The target is a coil-containing protein from Autolykiviridae, or possibly one domain of it: MNKFELVSVEEVLAKMPKSIHQHVELVKEQMRENIQHGYKFNDLYVLFEPWDKTLMVQCVEGKGLNSEFVEALYKAAINNGFEYIQFVTPHKGLHRMVKELKPERVEYRYICKLSEVNL

The starting binder is an antibody Fv with a heavy and a light chain: VH: QVQLVQSGGGVVQPRRSLRLSCAASGFTFSLFGMHWVRQAPGKGLEWVAVIRTDGSEKYYADSVKGRFTVSRDNSKNTLYLQMNSLRAEDTSVYYCARDRNYLSFGSLYPSLFETWGQGTLVTVSS VL: QPVLTQPPSASGSPGQRVTISCSGSSSFSDDYDVNWYQQLPGTAPKLLIYSNIIRRSGVPDRFSGSKSGTSASLAISGLQSEDEAVYYCAAFDDSNNYIAVFGGGTKLTVL

Co-folded model of the target and the binder:
């Protein structure tokens, strides 16, 4: 992940308290087993879960959710060989930022086919 | 390599009991939800039961509630199905399956059956 | 009670395209996820399609999934004799993501 910096379990717990609230022990084990990966992008923290051809965005917490983050996420997913990104968000700002990806919306969950995106 | 190896099937009489086992290898068993799915001869797939990673929550199809108990021993990487008060209609091939979803974060992403065991035949006949 | 309905059978000749439908009952929301499983004779099911449209790694690209509202479809193009199998759609109950529902299965015959 070019502009994404890998972060420790301890930093995820400190910086993403709202996202992992009742699941602390499960998240710890998933990160230690390389099922989920914690990254930092500027003042944002994110948990990613790669699965098959898809990069799952489990949660995002912090400041500065913007189009730069979305573009970096898209490029990082392609560079790592993923064909799809899936994410869940009620965040209206993120809706506007991802519309150019022409996502297939499944309620609050989005499925984006990376080969069909022009950024 | 992810594997699920099943055992414990056989022929039993009605109202008797049988316990099925599903031994897991190639992954950290305690981090995944596990399911039982069955298939009567010549029929379709029927979901039977699910158990969460720590064994704290279990759910059953109405057809088996009160008679079947799913359990797991994470120290032995083994999933179990205890089948009591067996009936002729319980005759099926029983599959264990690993949930892709480890039921984190309140199940934000829908579950699916990622890996299946080879199946174990249970025949209930008088 | 959530129900998935499939036609009991389908057929096609080698090289042709066949589609298999899967309709969700009204208890499913319009945006529920459908997965597709293939069961070859005498074997365990295997995952073909997840998240309505995504082919599992190793599945030939002649298999494709689609979904519109509560209706889903599996398409098989360039039909081959080894595609003869039973195909199941599956989903999880929207109110409880732990409870799975299978369609009745569609027996595909290659003529």
């Amino acid at each position: 992940m070019n502009k994404f910096e890998l972060v420790s379990v301890e930093e995820v717990l400190a910086k993403m308290p709202k996202s992992i609230h009742q699941h602390v022990e499960l998240v710890k084990e998933q990160m230690r087993e390389n099922i989920q990966h914690g990254y930092k992008f500027n003042d944002l923290y994110v948990l990613f879960e790669p699965w098959d051809k898809t990069l799952m965005v489990q949660c995002v917490e912090g400041k500065g959710l913007n189009s730069e983050f979305v573009e970096a996420l898209y490029k990082a997913a392609i560079n790592n060989g993923f064909e799809y990104i899936q994410f869940v968000t009620p965040h209206k700002g993120l809706h506007r930022m991802v519309k150019e990806l022409k996502p297939e919306r499944v309620e609050y969950r989005y499925i984006c086919k990376l080969s069909e995106v022009n950024l | 390599q992810v594997q699920l190896v099943q055992s414990g099937g056989g022929v039993v009489q009605p109202r008797r009991s049988l316990r099925l086992s599903c031994a897991a290898s190639g992954f950290t068993f305690s981090l995944f939800g596990m399911h039982w799915v069955r298939q009567a001869p010549g029929k379709g797939l029927e979901w039977v039961a699910v158990i969460r990673t720590d064994g704290s929550e279990k759910y059953y199809a109405d057809s088996v509630k009160g008679r079947f108990t799913v359990s797991r021993d994470n120290s032995k990487n083994t999933l179990y199905l205890q089948m009591n008060s067996l009936r002729a209609e319980d005759t099926s091939v029983y599959y264990c399956a690993r949930d892709r979803n480890y039921l984190s974060f309140g199940s934000l992403y829908p579950s699916l059956f990622e890996t299946w065991g080879q199946g174990t035949l249970v025949t209930v006949s008088s | 009670q959530p129900v998935l309905t499939q036609p009991p059978s389908a057929s096609g000749s080698p090289g042709q395209r066949v589609t298999i439908s899967c309709s969700g009952s009204s208890s499913f929301s319009d945006d529920y996820d459908v997965n597709w499983y293939q069961q070859l004779p005498g074997t365990a099911p295997k995952l073909l399609i997840y998240s309505n449209i995504i082919r599992r790694s190793g599945v030939p690209d002649r298999f494709s999934g689609s979904k519109s509202g509560t209706s889903a479809s599996l398409a098989i193009s360039g039909l081959q004799s080894e595609d003869e199998a039973v195909y199941y759609c599956a989903a999880f109950d929207d109110s409880n993501n732990y409870i799975a529902v299978f369609g009745g299965g569609t027996k595909l015959t290659v003529l």

The site spans a helical patch around E29 and E33, strands carrying E49, W51, M56, Q58 and R109, and neighbouring loops. Heavy CDR-H1 meets the helix, CDR-H3 reaches across the strands, and light CDR-L2 lies by D52 and K53. Antibody residues are marked heavy or light and numbered sequentially along each chain; unmarked residues are the target's. All structures and outcomes here are computed, not measured. Each candidate is compared with the parent sequence, the best design so far.

Problem: Heavy L31 rests against E29, E33 and I35, while heavy R100 forms a salt bridge with E49 and leans on W51. What does heavy L31→E + R100→V do?

Solution: The candidate ranks far worse. It cannot be placed reliably on the target, so its contacts are unknown. Adding a negative charge beside glutamates and removing the partner of E49 are both plausible causes.

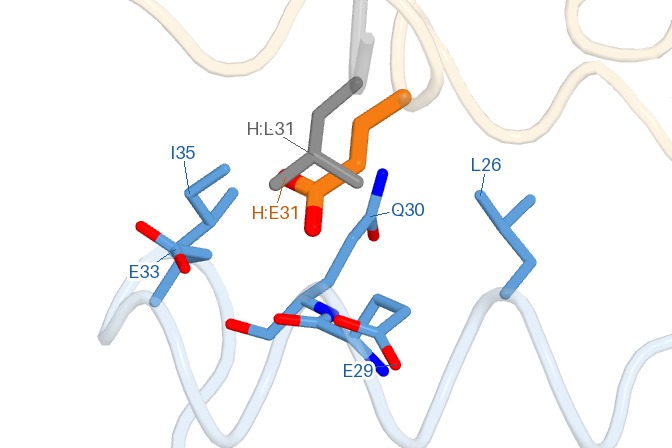
Heavy L31→E near the target's E29, E33 and I35, with the old side chain gray, the new one orange and target residues blue. Throughout, dashed lines are the polar contacts of just the one model drawn; the text counts only contacts that most of the models share.

Problem: Heavy F32 lies against I35, and heavy R100 engages E49 and W51. How does heavy F32→Y + R100→K fare?

Solution: The modelled interface improves, and this becomes the parent sequence. Lysine keeps both the salt bridge and the W51 contact, while tyrosine only grazes I35. Keeping the positive charge probably matters, but these contacts do not explain the gain.

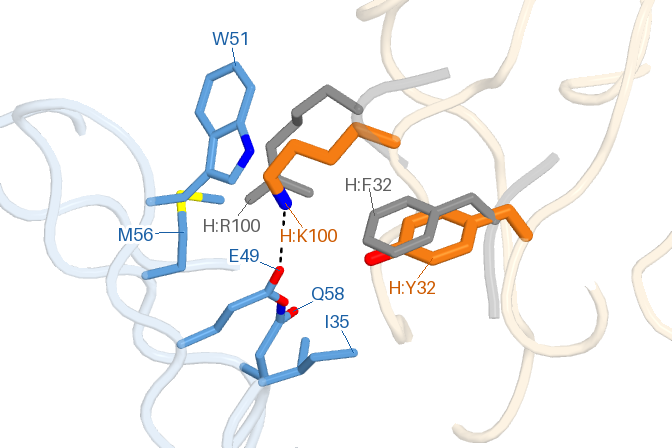
Heavy R100→K + F32→Y with I35, E49 and W51.

Problem: Heavy L103 touches H23 and C59, and its backbone hydrogen-bonds to Q58. Light R56 lies against W51 and pairs with D52. What comes of heavy L103→Q + light R56→K?

Solution: The pair is predicted to be tolerated, without gain, so the parent stays. Glutamine finds no lasting partner, though heavy F105 now reaches C59 and may compensate. Lysine reproduces the arginine's contacts, suggesting that either positive side chain can serve D52.

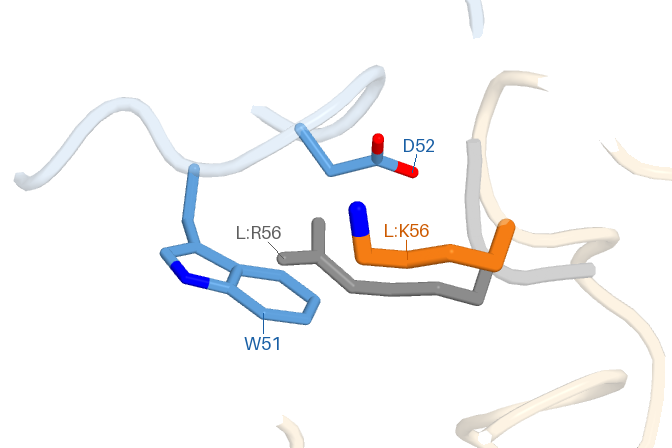
Light R56→K with W51 and D52.

Problem: Heavy T28 hydrogen-bonds to E33, and heavy L103 sits by H23, Q58 and C59. What about heavy T28→P + L103→Y?

Solution: Computed binding hardly moves, and neither mutation is kept. Proline trades the hydrogen bond for packing against E33, the tyrosine settles on nothing, and heavy Y32 gains contact with I35. The lost contacts appear dispensable or offset.

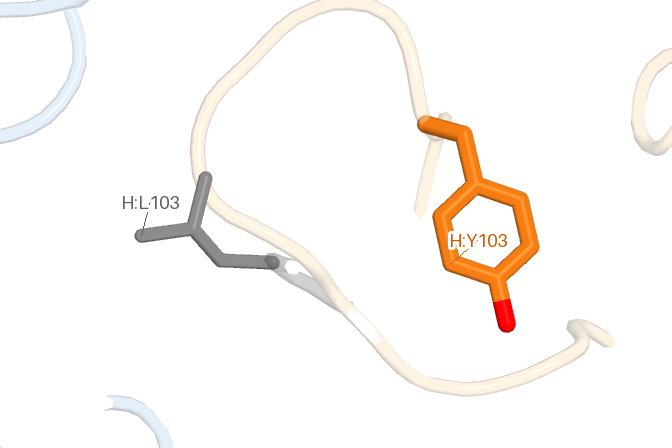
Heavy L103→Y, with the old binder laid onto the new pose and no target residue close enough to draw.

Problem: In the current parent, heavy L31 covers E29, Q30 and E33, heavy L103 meets H23 and C59, and light I53 touches I111. How does heavy L31→A + L103→F + light I53→N compare?

Solution: It is predicted to bind much more weakly. Alanine retains only E29, and asparagine leaves I111 and just brushes Y84. Phenylalanine fits against H23, L26, V27 and Q58, so the loss of the other two hydrophobic side chains is the likelier cause, though neither is tested alone.

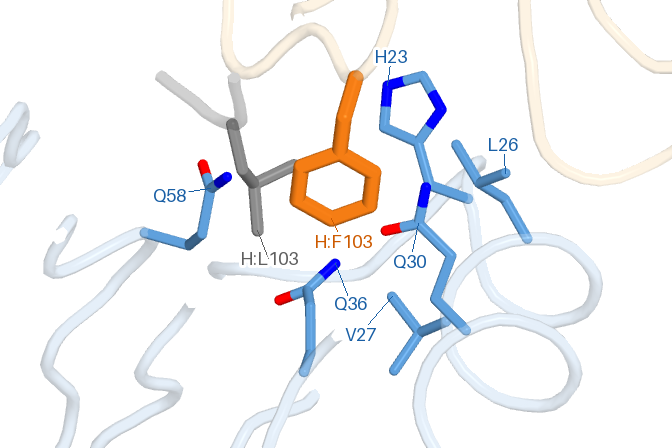
Heavy L103→F near H23, L26, V27 and Q58, with the old binder laid onto the new pose.

Problem: Heavy K100 pairs with E49 beside W51, and light I53 contacts I111. What follows from heavy K100→R + light I53→N?

Solution: This candidate ranks worse. The antibody sits differently, arginine keeps W51 but misses E49, and asparagine again gives up I111. Arginine did reach E49 in the starting design, so the lost salt bridge may reflect the altered placement, and either mutation could be responsible.

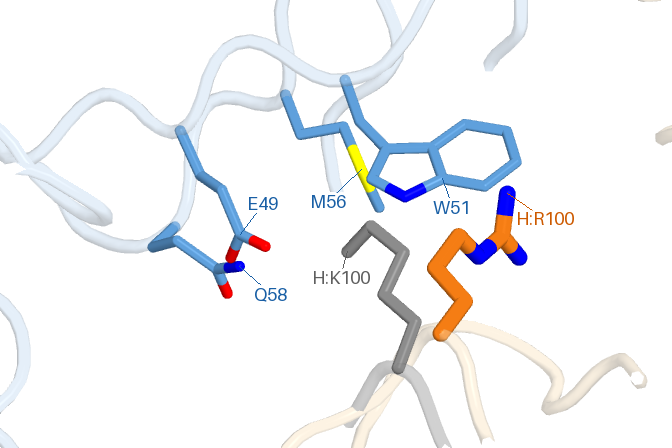
Heavy K100→R with E49, W51 and M56.

Problem: In CDR-H3, heavy N101 skims Q30, E49 and Q58, heavy F105 now rests on P90, and heavy S107 grazes H23. What is the effect of heavy N101→Y + F105→N + S107→G?

Solution: The ranking is about level, and the parent stands. With the antibody repositioned, tyrosine hydrogen-bonds to Q30 and E49, asparagine loses P90, and glycine remains marginal at H23. New polar contacts may balance the lost aromatic packing.

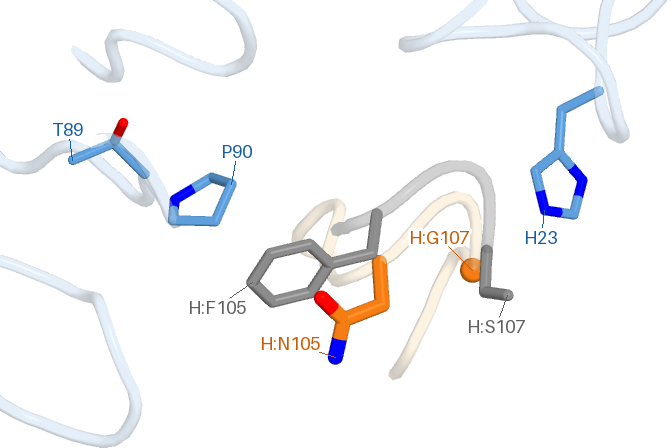
Heavy F105→N + S107→G with H23, T89 and P90.

Problem: Heavy L112 lies against W51. Light R55 hydrogen-bonds through its backbone to K53, placing two positive charges close together. How does heavy L112→G + light R55→D turn out?

Solution: The modelled interface deteriorates sharply. Aspartate gains a salt bridge with K53 but approaches the negative E83, exchanging one repulsion for another. Glycine abandons W51, and losing nonpolar cover on that ring is a likely cost.

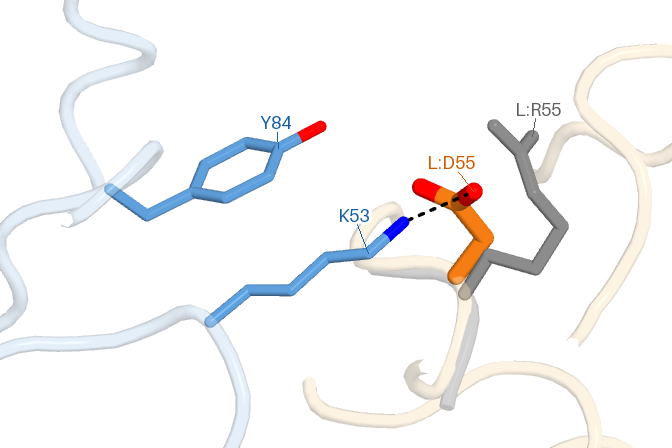
Light R55→D with K53 and Y84.

Problem: Heavy F105 contacts P90, and light N52 is at the fringe of V106. What does heavy F105→Y + light N52→S bring?

Solution: Predicted binding is essentially unchanged, and the parent is retained. Tyrosine only brushes H23, serine has no regular partner, and heavy K100 picks up M56. In this setting, the P90 contact seems replaceable.

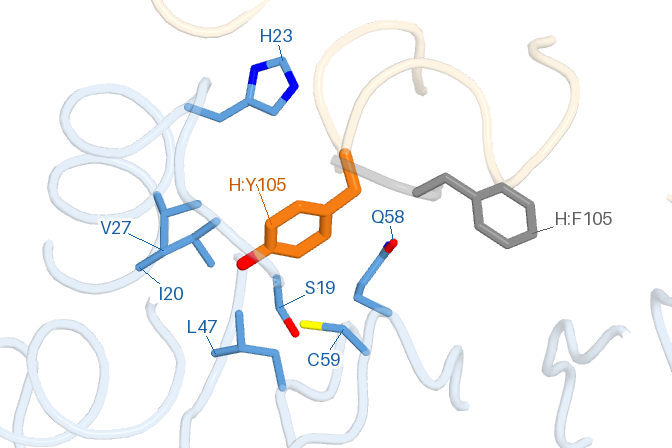
Heavy F105→Y near I20, H23 and V27, with the old binder laid onto the new pose.

Problem: Heavy T53 in CDR-H2 just reaches L26, heavy L103 meets H23, Q58 and C59, and heavy F105 touches P90. What happens with heavy T53→Y + L103→Y + F105→Y?

Solution: Computed binding goes up, and all three pass into the parent sequence. Heavy Y53 hydrogen-bonds to H23 and lies against L26. Heavy Y103 spreads over H23, V27, Q58 and C59 and hydrogen-bonds to Q36, while heavy Y105 meets P90 and Y108. Tyrosine's ring and hydroxyl seem suited to this mixed nonpolar and polar surface. The latter two mutations brought no gain in earlier candidates, so the benefit may come from heavy Y53 or from the combination.

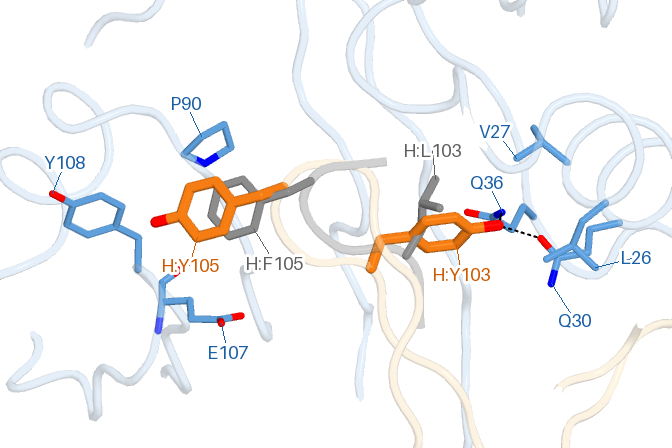
Heavy L103→Y + F105→Y with V27, Q36, P90 and Y108.

Problem: Heavy L112 and heavy E114 both flank W51, the glutamate also hydrogen-bonding to it. How does heavy L112→N + E114→D rank?

Solution: It ranks worse than the parent. Asparagine scarcely reaches the tryptophan, and the shorter aspartate stays in contact but loses the hydrogen bond. Both changes plausibly loosen the hold on W51.

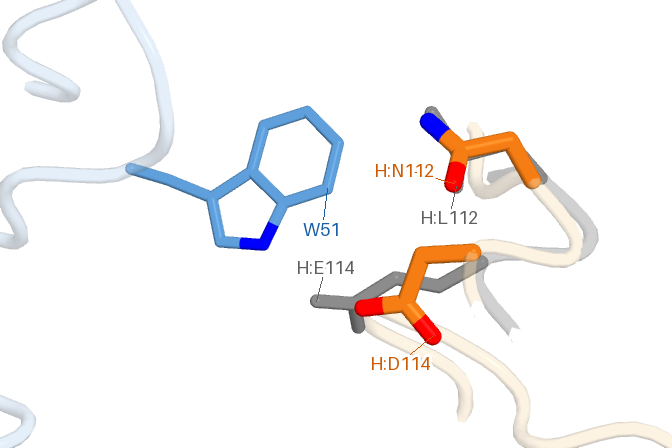
Heavy E114→D + L112→N with W51.

Problem: Heavy L108 nestles against H23 and L26, and heavy L112 against W51. What results from heavy L108→D + L112→E?

Solution: The pair is predicted to be severely damaging. Aspartate leaves the helix and makes only glancing contact with V88 and R109. Glutamate still touches W51, so contact alone may not suffice: burying charges where leucines sat probably costs favourable interactions with water.

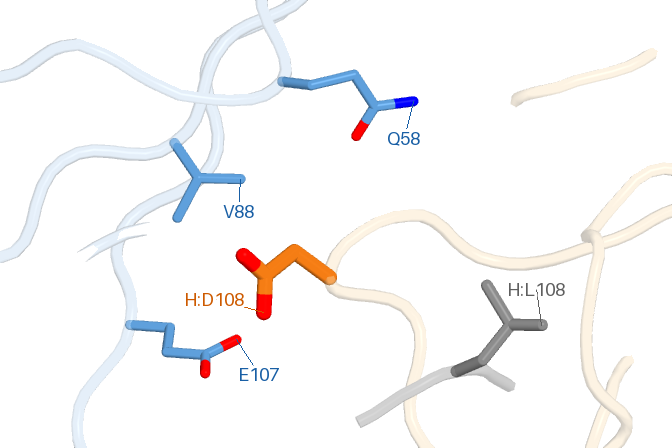
Heavy L108→D near Q58, V88 and E107, with the old binder laid onto the new pose.

Problem: Heavy R52 grazes H23, and heavy S111 has no consistent target partner. What does heavy R52→W + S111→L change?

Solution: The candidate is predicted to bind more tightly and becomes the parent sequence. Tryptophan settles against H23 and leucine against M56. Heavy Y103 also gains hydrogen bonds to the backbone of S19 and Q22, while giving up its packing against Q58. Filling underused positions with hydrophobic side chains probably helps, though their shares cannot be separated.

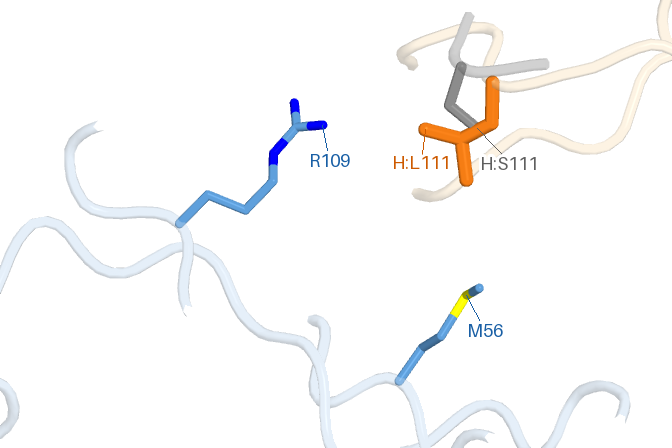
Heavy S111→L with M56 and R109.

Problem: Heavy T28 touches and hydrogen-bonds to E33, and heavy N101 sits at the edge of E49. Where does heavy T28→P + N101→T land?

Solution: It ranks about the same and is not adopted. Proline keeps contact with E33, and threonine stays peripheral to E49. Once more, the hydrogen bond to E33 looks optional.

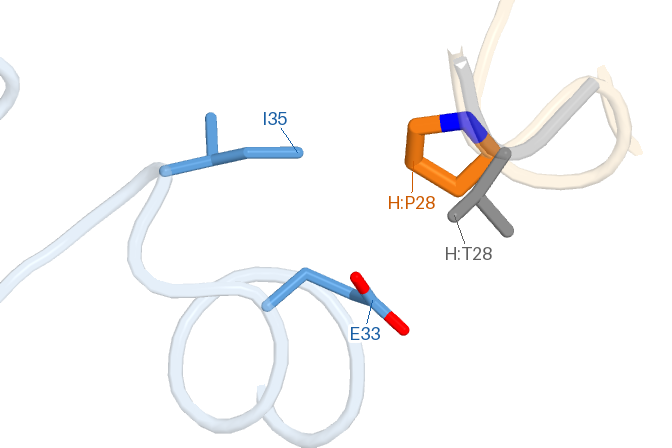
Heavy T28→P with E33 and I35.

Problem: Heavy Y105 now contacts S19, C59 and P90 and hydrogen-bonds to the V60 backbone. Light D33 forms a salt bridge with R109. How does heavy Y105→A + light D33→N perform?

Solution: Computed binding goes down. Alanine only skims its neighbours, and the neutral asparagine touches V106 instead of pairing with R109. Heavy L111 also loses M56. Since an earlier candidate tolerated asparagine at heavy 105, the cause may be the missing salt bridge, or a ring that matters more in this parent.

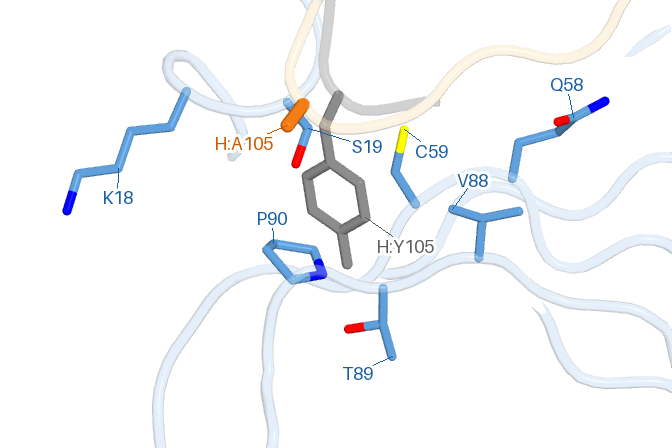
Heavy Y105→A with S19, C59 and P90.

Problem: Heavy T28 engages E33, heavy L31 covers L26, E29 and E33, and heavy L111 meets M56. What is the outcome of heavy T28→N + L31→A + L111→P?

Solution: The modelled interface deteriorates greatly. The antibody moves, asparagine hydrogen-bonds to E29, alanine offers only a backbone hydrogen bond to Q30, and proline leaves M56. New polar contacts seem unable to replace the leucines' packing, and proline may also distort CDR-H3.

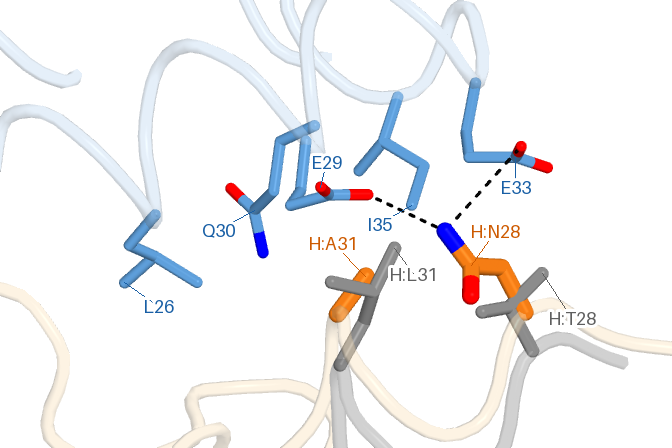
Heavy L31→A + T28→N with L26, E29, Q30 and E33.

The best design overall ranks far better than the start and has a confidently predicted interface. It carries heavy F32→Y + R52→W + T53→Y + R100→K + L103→Y + F105→Y + S111→L, with the light chain unchanged: VH: QVQLVQSGGGVVQPRRSLRLSCAASGFTFSLYGMHWVRQAPGKGLEWVAVIWYDGSEKYYADSVKGRFTVSRDNSKNTLYLQMNSLRAEDTSVYYCARDKNYYSYGSLYPLLFETWGQGTLVTVSS VL: QPVLTQPPSASGSPGQRVTISCSGSSSFSDDYDVNWYQQLPGTAPKLLIYSNIIRRSGVPDRFSGSKSGTSASLAISGLQSEDEAVYYCAAFDDSNNYIAVFGGGTKLTVL

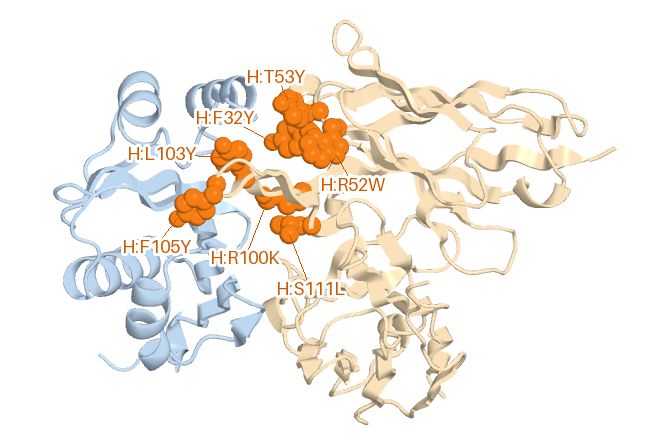
The final complex, with the target pale blue, the binder pale orange and side chains that differ from the start as orange spheres.

The predictions favor hydrophobic coverage supported by a few charge pairs, although mutations were always tested in groups, leaving individual credit uncertain. Around H23, L26 and the neighbouring loops, they favor aromatics: tryptophan at heavy 52 and tyrosines at heavy 53, 103 and 105. Leucines suit heavy 31 and 108 against the helix, heavy 111 against M56, and heavy 112 against W51, where heavy E114 adds a hydrogen bond. Light 53 appears to prefer isoleucine to asparagine.

The favored charges are lysine at heavy 100 for E49, a positive residue at light 56 for D52, and aspartate at light 33 for R109. Heavy 28 and 101 appear more forgiving. The clearest thing to avoid is replacing the interface leucines at heavy 31 or 112 with small, polar or acidic residues: every candidate that does so ranks worse, even when it gains a hydrogen bond or salt bridge.